Client: My target is LOB domain-containing protein 24-like from Macadamia integrifolia, and I have a 66-residue minibinder.

Target sequence: MNSRCAACIHFRRRCSPGCIFAPHFPSTEPDKFEVLHRHFGARNVAKFLKKVEDNDERAQAIESMYFEALTRREDPVHGCSGLIAQLEQQISETEAQIARTHEAIAFYAHQADQGKQPQQSKASNSKSHKSEEPKAFSSKSHQSQQSKASSSKSP

Starting design: QLTQEDYDAYQEAYENYYASGLYLDDGDYESYYNNDEETEDVRIATRYFRLPLMFYQNYKRRFLPQ

This is the structural model for those sequences.
Amino acid sequence: MNSRCAACIHFRRRCSPGCIFAPHFPSTEPDKFEVLHRHFGARNVAKFLKKVEDNDERAQAIESMYFEALTRREDPVHGCSGLIAQLEQQISETEAQIARTHEAIAFYAHQADQGKQPQQSKASNSKSHKSEEPKAFSSKSHQSQQSKASSSKSP
Amino acid sequence: QLTQEDYDAYQEAYENYYASGLYLDDGDYESYYNNDEETEDVRIATRYFRLPLMFYQNYKRRFLPQ
């Protein structure tokens, strides 16, 4: 009795030494093969793998097919592109929350700093009280509220 | 970065694969694997198999640590 890969177990046959599936579908992961077979058909998967001669590229191709099959099962209309779009939206929302939190931190840090210079100054006003230009491009942080200071954050 | 053309090509490749019925795999894969004839079915399958690879690479780069 030979140890058979998941594909040969599924088709109830002996696993020959040249089986195109054996390197990628160990019998310990039968569900992975079943997902690909149901979505693509094992015949078409084998045909595609034959065209890819490099084993590392074959493994990458199999992982991408598994990713597509799983995401298309959950989203039949958009497949993996729907998951990518959803994740991009979640990242954008999280980045916006982080930006709001940073603005709040800078606001409270500025208020603490103003407590060291009480504003007796109102009596004469004329001016723009420039408190300071921040320059910390030393990249540091100094905040003045250049509210457009970070309007885009994608890499 | 994925463009709208990439999304459109990916969706078109999926639709062509399923309209062709290729997913209904009703034959022995070893006998078909040994036939190197490039038919329209082979071209349709190959295009659908390669486009998810591009999307998967984008997913790993953007959303996974490595």

How does the binder sit?

Consultant: All structures and binding outcomes here are computed, not measured. The binder's third helix lays F49, F55, Y56, Y59 and F63 along a largely hydrophobic, helical surface running from target F40 and F48 to I84 and I91. Its first helix reaches target E68 and R72, while its second helix and neighboring acidic loops face target R13, R43 and K50.

Client: What does D26Q do to the binder?

Consultant: It is predicted to weaken binding greatly. In the starting design, this loop aspartate forms a salt bridge with target R43. Glutamine removes the charge, a plausible cause, but the variant has no reliable pose to inspect. The starting design remains the running best.

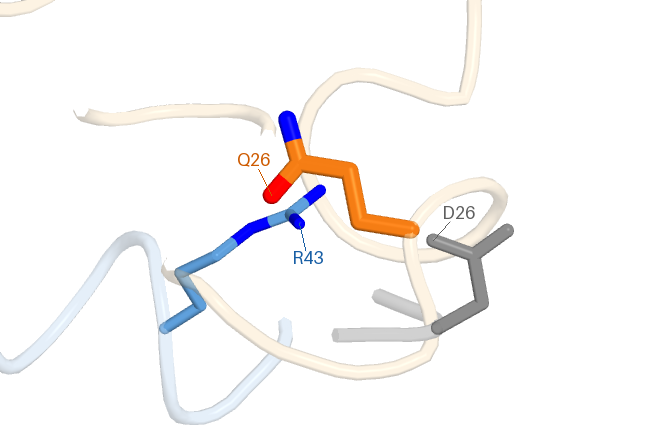
D26Q overlaid on the earlier pose near target R43, with the old side chain gray, the new one orange and target residues blue. Only one of the repeated predictions is pictured each time, with dashes for its possible hydrogen bonds; the text goes by what most predictions agree on, which may be fewer bonds.

Client: And D36E/E38M?

Consultant: The predicted effect is strongly negative, with no trustworthy placement of the binder. Originally, loop residue D36 pairs with target K50, and E38 grazes target K51. Lengthening one acid and removing the other may unsettle this lysine-facing loop, though their shares cannot be separated.

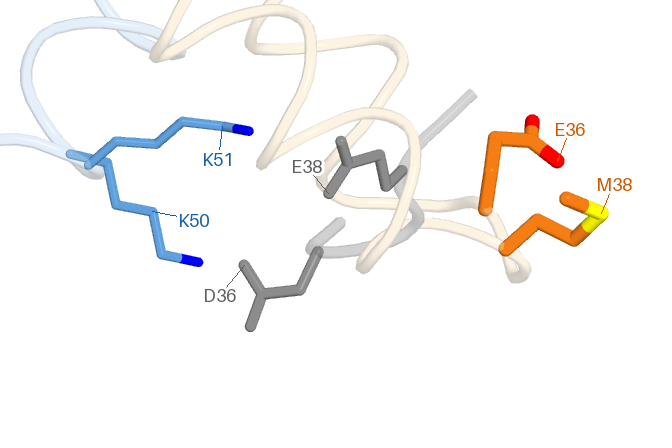
D36E/E38M overlaid on the earlier pose beside target K50 and K51.

Client: What about F49V/Y59F in the third helix?

Consultant: This pair is predicted to be highly deleterious. Binder F49 normally nestles among target F40, N44, V45, F48 and M65, while Y59 rests against target F67, I84 and L87. Valine may leave a cavity, but the pose is uncertain, and the lost tyrosine hydroxyl could matter too.

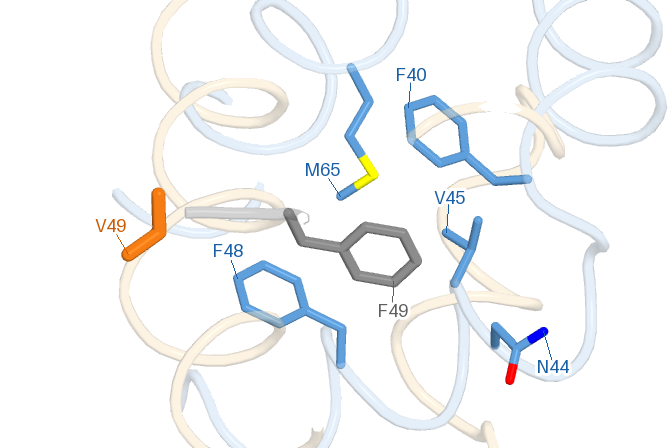
F49V overlaid on the earlier pose among target F40, N44, V45, F48 and M65.

Client: How does Y48F/Q57N fare?

Consultant: It is predicted to strengthen binding and becomes the running best. In the third helix, binder F48 keeps its ring against target F40 and E68 but gives up tyrosine's hydrogen bonds to target H39 and E68. N57 loses a marginal touch on target Q60, and binder D28 loses its salt bridge to target R13. These losses do not explain the gain, and neither mutation can be credited alone.

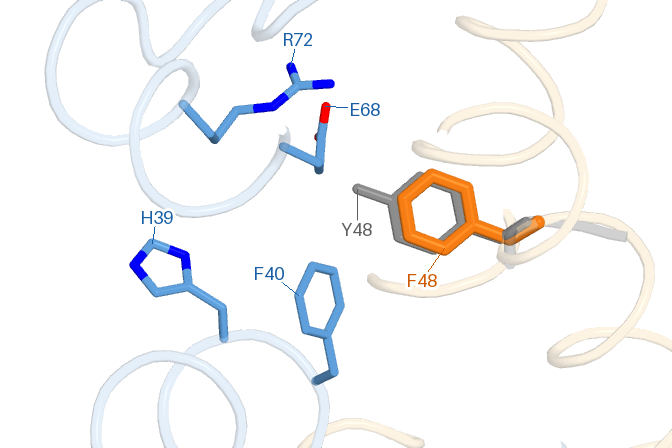
Y48F with target H39, F40, E68 and R72.

Client: What happens with Y14W/D28Y?

Consultant: The predicted effect is negative, so both are dropped. In the first helix, tryptophan keeps the contact with target R72, adds F40 and E68, and hydrogen-bonds to E68. Y28, in a loop, loses a faint contact with target R43. Meanwhile, binder Y10, Y18 and F48 lose contacts with target C80, H39 and E68, respectively. The larger ring may displace its neighbors, or the lost charge may be costly.

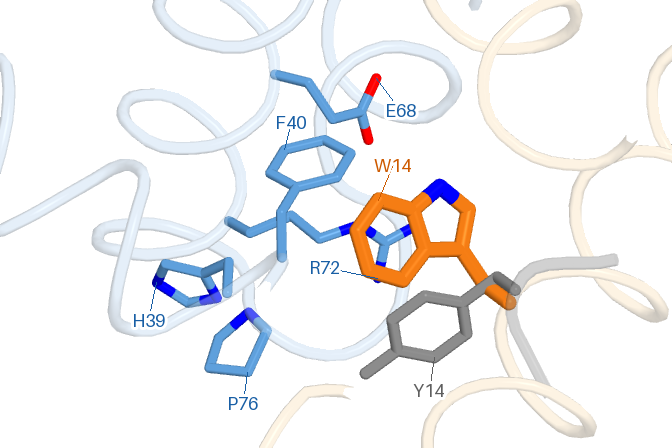
Y14W with target H39, F40, E68, R72 and P76.

Client: And L2R/D25A?

Consultant: Binding is predicted to weaken sharply, and no dependable pose emerges. In the running best, binder L2 leans on target I84, while loop residue D25 sits against target G41 and R43 and hydrogen-bonds to the backbone of A42 and R43. Placing a charge beside isoleucine could hurt, as could removing those hydrogen bonds.

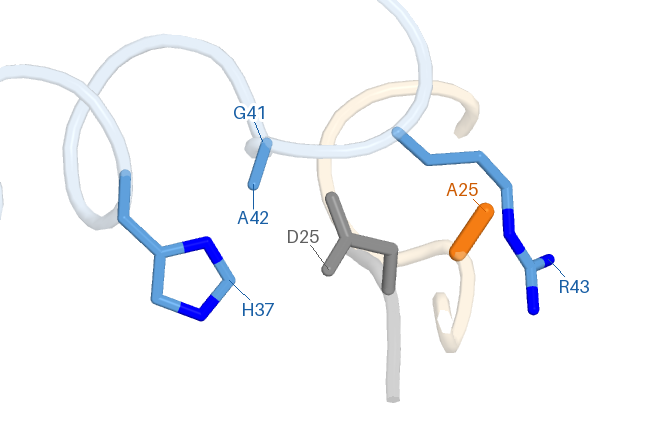
D25A overlaid on the earlier pose near target H37, G41, A42 and R43.

Client: What does P52I do?

Consultant: It is predicted to be beneficial and joins Y48F/Q57N in the running best. Isoleucine keeps proline's contacts with target S64 and E68 and also reaches F40, although binder Q11 and F48 lose contacts with target V77 and E68. It probably helps by supplying hydrophobic surface and restoring a backbone hydrogen-bond donor within the third helix.

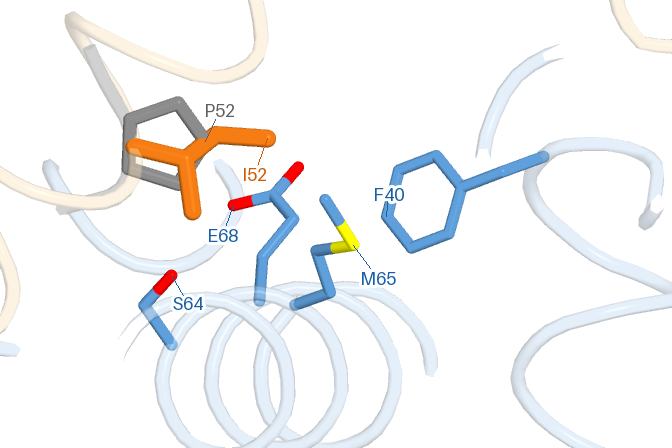
P52I with target F40, S64, M65 and E68.

Client: How about Y14F/E38D?

Consultant: The pair is predicted to be neutral, leaving the running best unchanged. Binder F14 still lies against target R72, suggesting the hydroxyl is dispensable. The shorter D38 loses the salt bridge that E38 now makes with target K51, at no evident net cost.

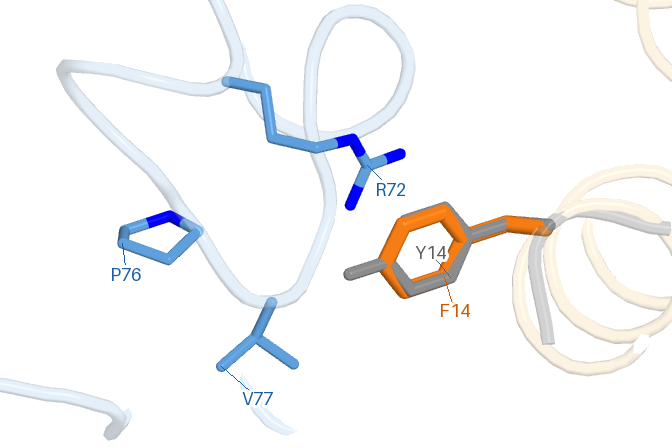
Y14F with target R72, P76 and V77.

Client: What about F49L by itself?

Consultant: Predicted binding is essentially unchanged, so phenylalanine stays. Leucine holds on to target F40, F48 and M65 while letting go of N44 and V45. This pocket appears to accept a sizable hydrophobic side chain without requiring an aromatic ring.

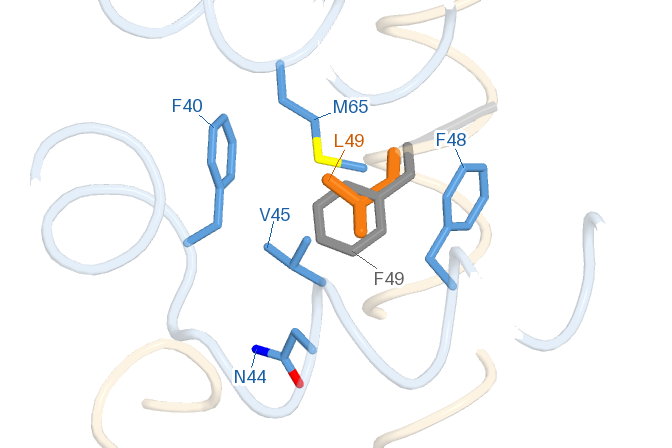
F49L with target F40, N44, V45, F48 and M65.

Client: And I52V/L53F?

Consultant: The predicted effect is neutral, and neither is kept. In the third helix, valine retains target S64 and E68 but falls short of F40. F53 stays against target Q60 and trades S64 for A61. Either the mutations offset each other, or reaching F40 is only a small part of isoleucine's advantage over proline.

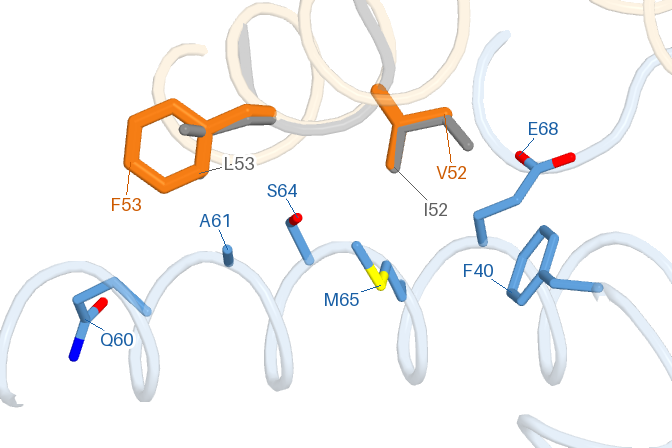
I52V/L53F with target F40, Q60, A61, S64, M65 and E68.

Client: What comes of Y7H?

Consultant: It is predicted to be neutral and is not adopted. In the first helix, tyrosine touches target S81 and A85. Histidine loses A85 but stays against S81 and hydrogen-bonds to it, apparently an even exchange beside a small polar residue.

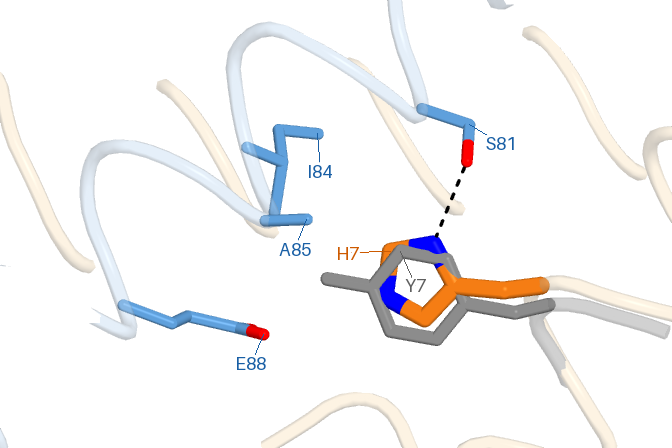
Y7H with target S81, I84, A85 and E88.

Client: How does Y33W/V42W compare?

Consultant: Binding is predicted to stay about the same, so the running best stands. In the second helix, W33 keeps target I20 and K50 but swaps A46 and K47 for C19. In the third, W42 extends valine's contact with target K47 to F48 and K51. Binder T46 loses its contacts with that same pair, so the added bulk may simply redistribute the packing.

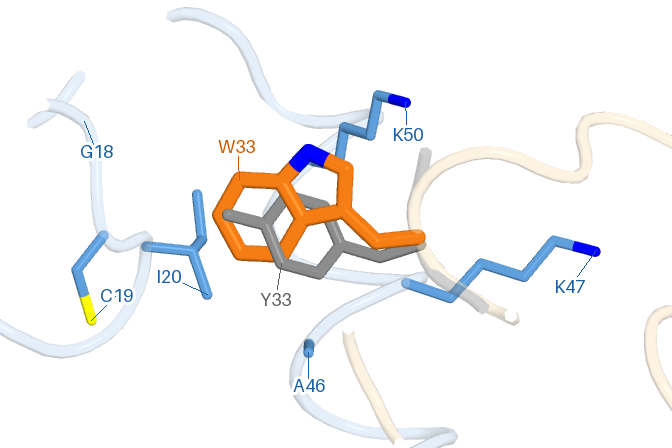
Y33W with target G18, C19, I20, A46, K47 and K50.

Client: And D25E/Y59W?

Consultant: These are predicted to be neutral together and are left out. Binder E25 exchanges aspartate's hydrogen bonds to the target backbone for a salt bridge with target R43. W59 keeps target F67 and I84 but loses L87, so the bigger ring brings no obvious extra coverage.

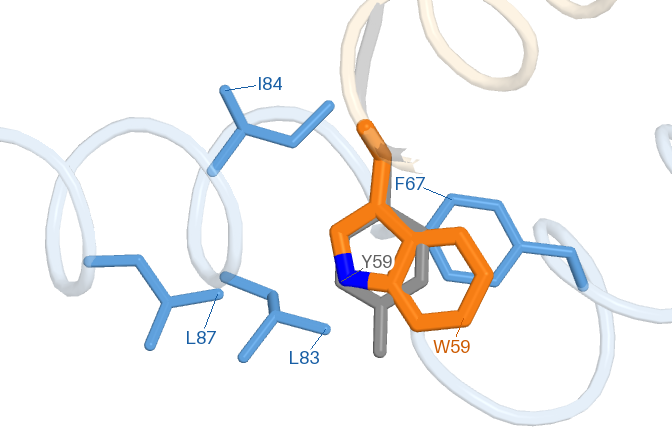
Y59W with target F67, L83, I84 and L87.

Client: What about Y10F/D25Q?

Consultant: The predicted effect is negligible, and neither carries forward. In the first helix, F10 stays against target C80 and S81 but loses the hydrogen bonds to E68, R72 and the C80 backbone. Binder Q25 only brushes target R43. These polar contacts seem replaceable, perhaps because water can satisfy the same groups. That casts suspicion on L2R in the earlier L2R/D25A variant, without clearing alanine.

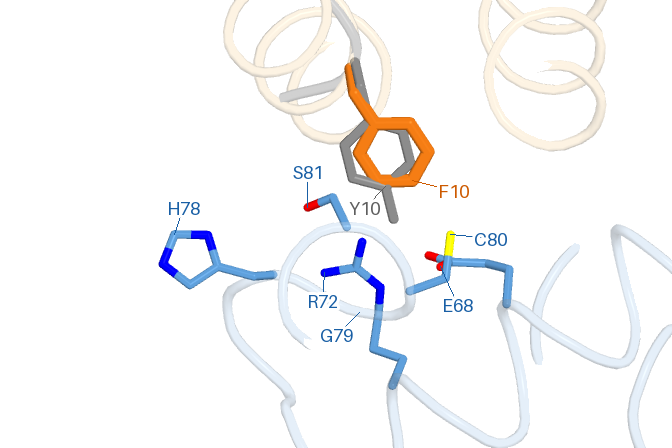
Y10F with target E68, R72, H78, G79, C80 and S81.

Client: What happens with F49L/I52E?

Consultant: This variant is predicted to be deleterious and is set aside. Binder L49 touches the same target residues as it does alone, where its predicted effect is neutral, which points to I52E. Glutamate hydrogen-bonds to target S64, but loses F40 and brings its negative charge close to target E68. Repulsion probably outweighs the new bond.

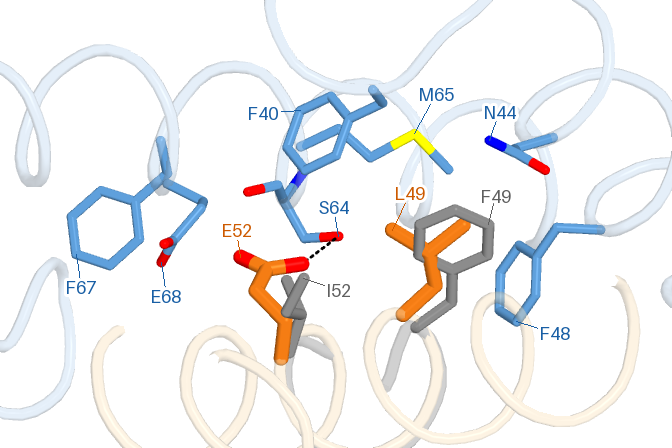
F49L/I52E with target F40, N44, F48, S64, M65, F67 and E68.

Client: And E37Y/K60S?

Consultant: No real change in binding is predicted, and neither is retained. Loop residue E37 only skims target K47, and tyrosine finds no lasting partner. In the third helix, S60 loses lysine's hydrogen bond to target Q60, but binder N57 picks one up, possibly compensating.

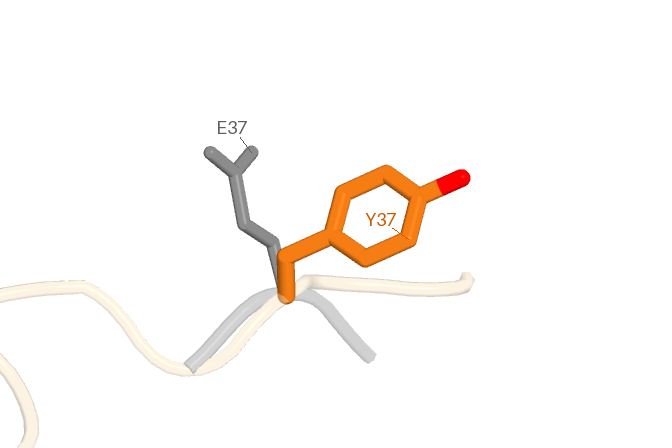
E37Y, with no target residue near enough to be drawn.

Client: What does F55Y do?

Consultant: It is predicted to be neutral, so phenylalanine remains. Either ring in this third-helix position sits against target C80, S81 and I84. The added hydroxyl gains no hydrogen bond to the target, which suggests the ring does the work.

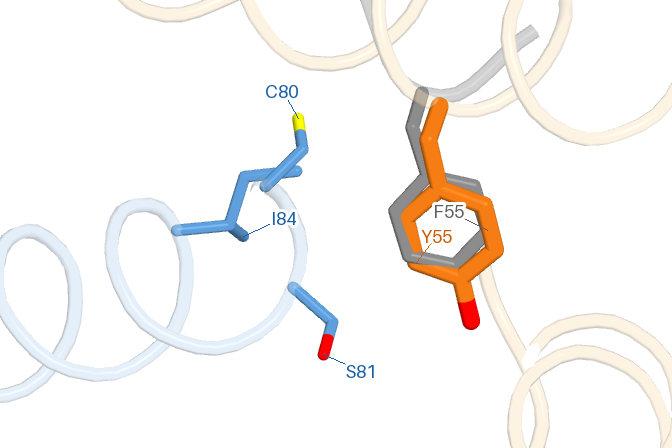
F55Y with target C80, S81 and I84.

Client: Which design comes out best overall?

Consultant: The one carrying Y48F/P52I/Q57N. It is predicted to bind far better than the starting design, with a confidently modelled interface.

Final design: QLTQEDYDAYQEAYENYYASGLYLDDGDYESYYNNDEETEDVRIATRFFRLILMFYNNYKRRFLPQ

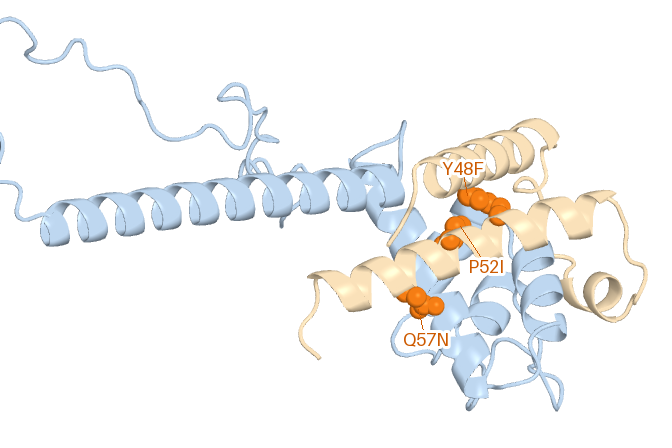
The whole final complex, with the target pale blue, the binder pale orange and side chains that differ from the start as orange spheres.

Client: So what does this target want from a binder?

Consultant: The predictions favor a hydrophobic third helix. Binder position 49 suits phenylalanine or leucine against target F40, F48 and M65. Position 52 suits a branched hydrophobic residue better than proline or an acid next to target E68. Aromatic rings at binder 55, 56, 59 and 63 cover the stretch around target F67, C80, I84 and L87, although 56 and 63 are never varied. Phenylalanine at binder 48 is favored jointly with asparagine at 57.

Around that core, the predictions favor keeping rings at binder 10, 14 and 33, and aspartate at 26. Its initial salt bridge to target R43 is absent from the final model, however, so its role is uncertain. Beyond D26Q and I52E, the changes to avoid are D36E/E38M, F49V/Y59F, L2R/D25A and Y14W/D28Y, whose predicted costs are known only as pairs. Extra bulk or an extra hydrogen bond does not reliably improve predicted binding; what seems to matter more is hydrophobic fit without a nearby charge conflict.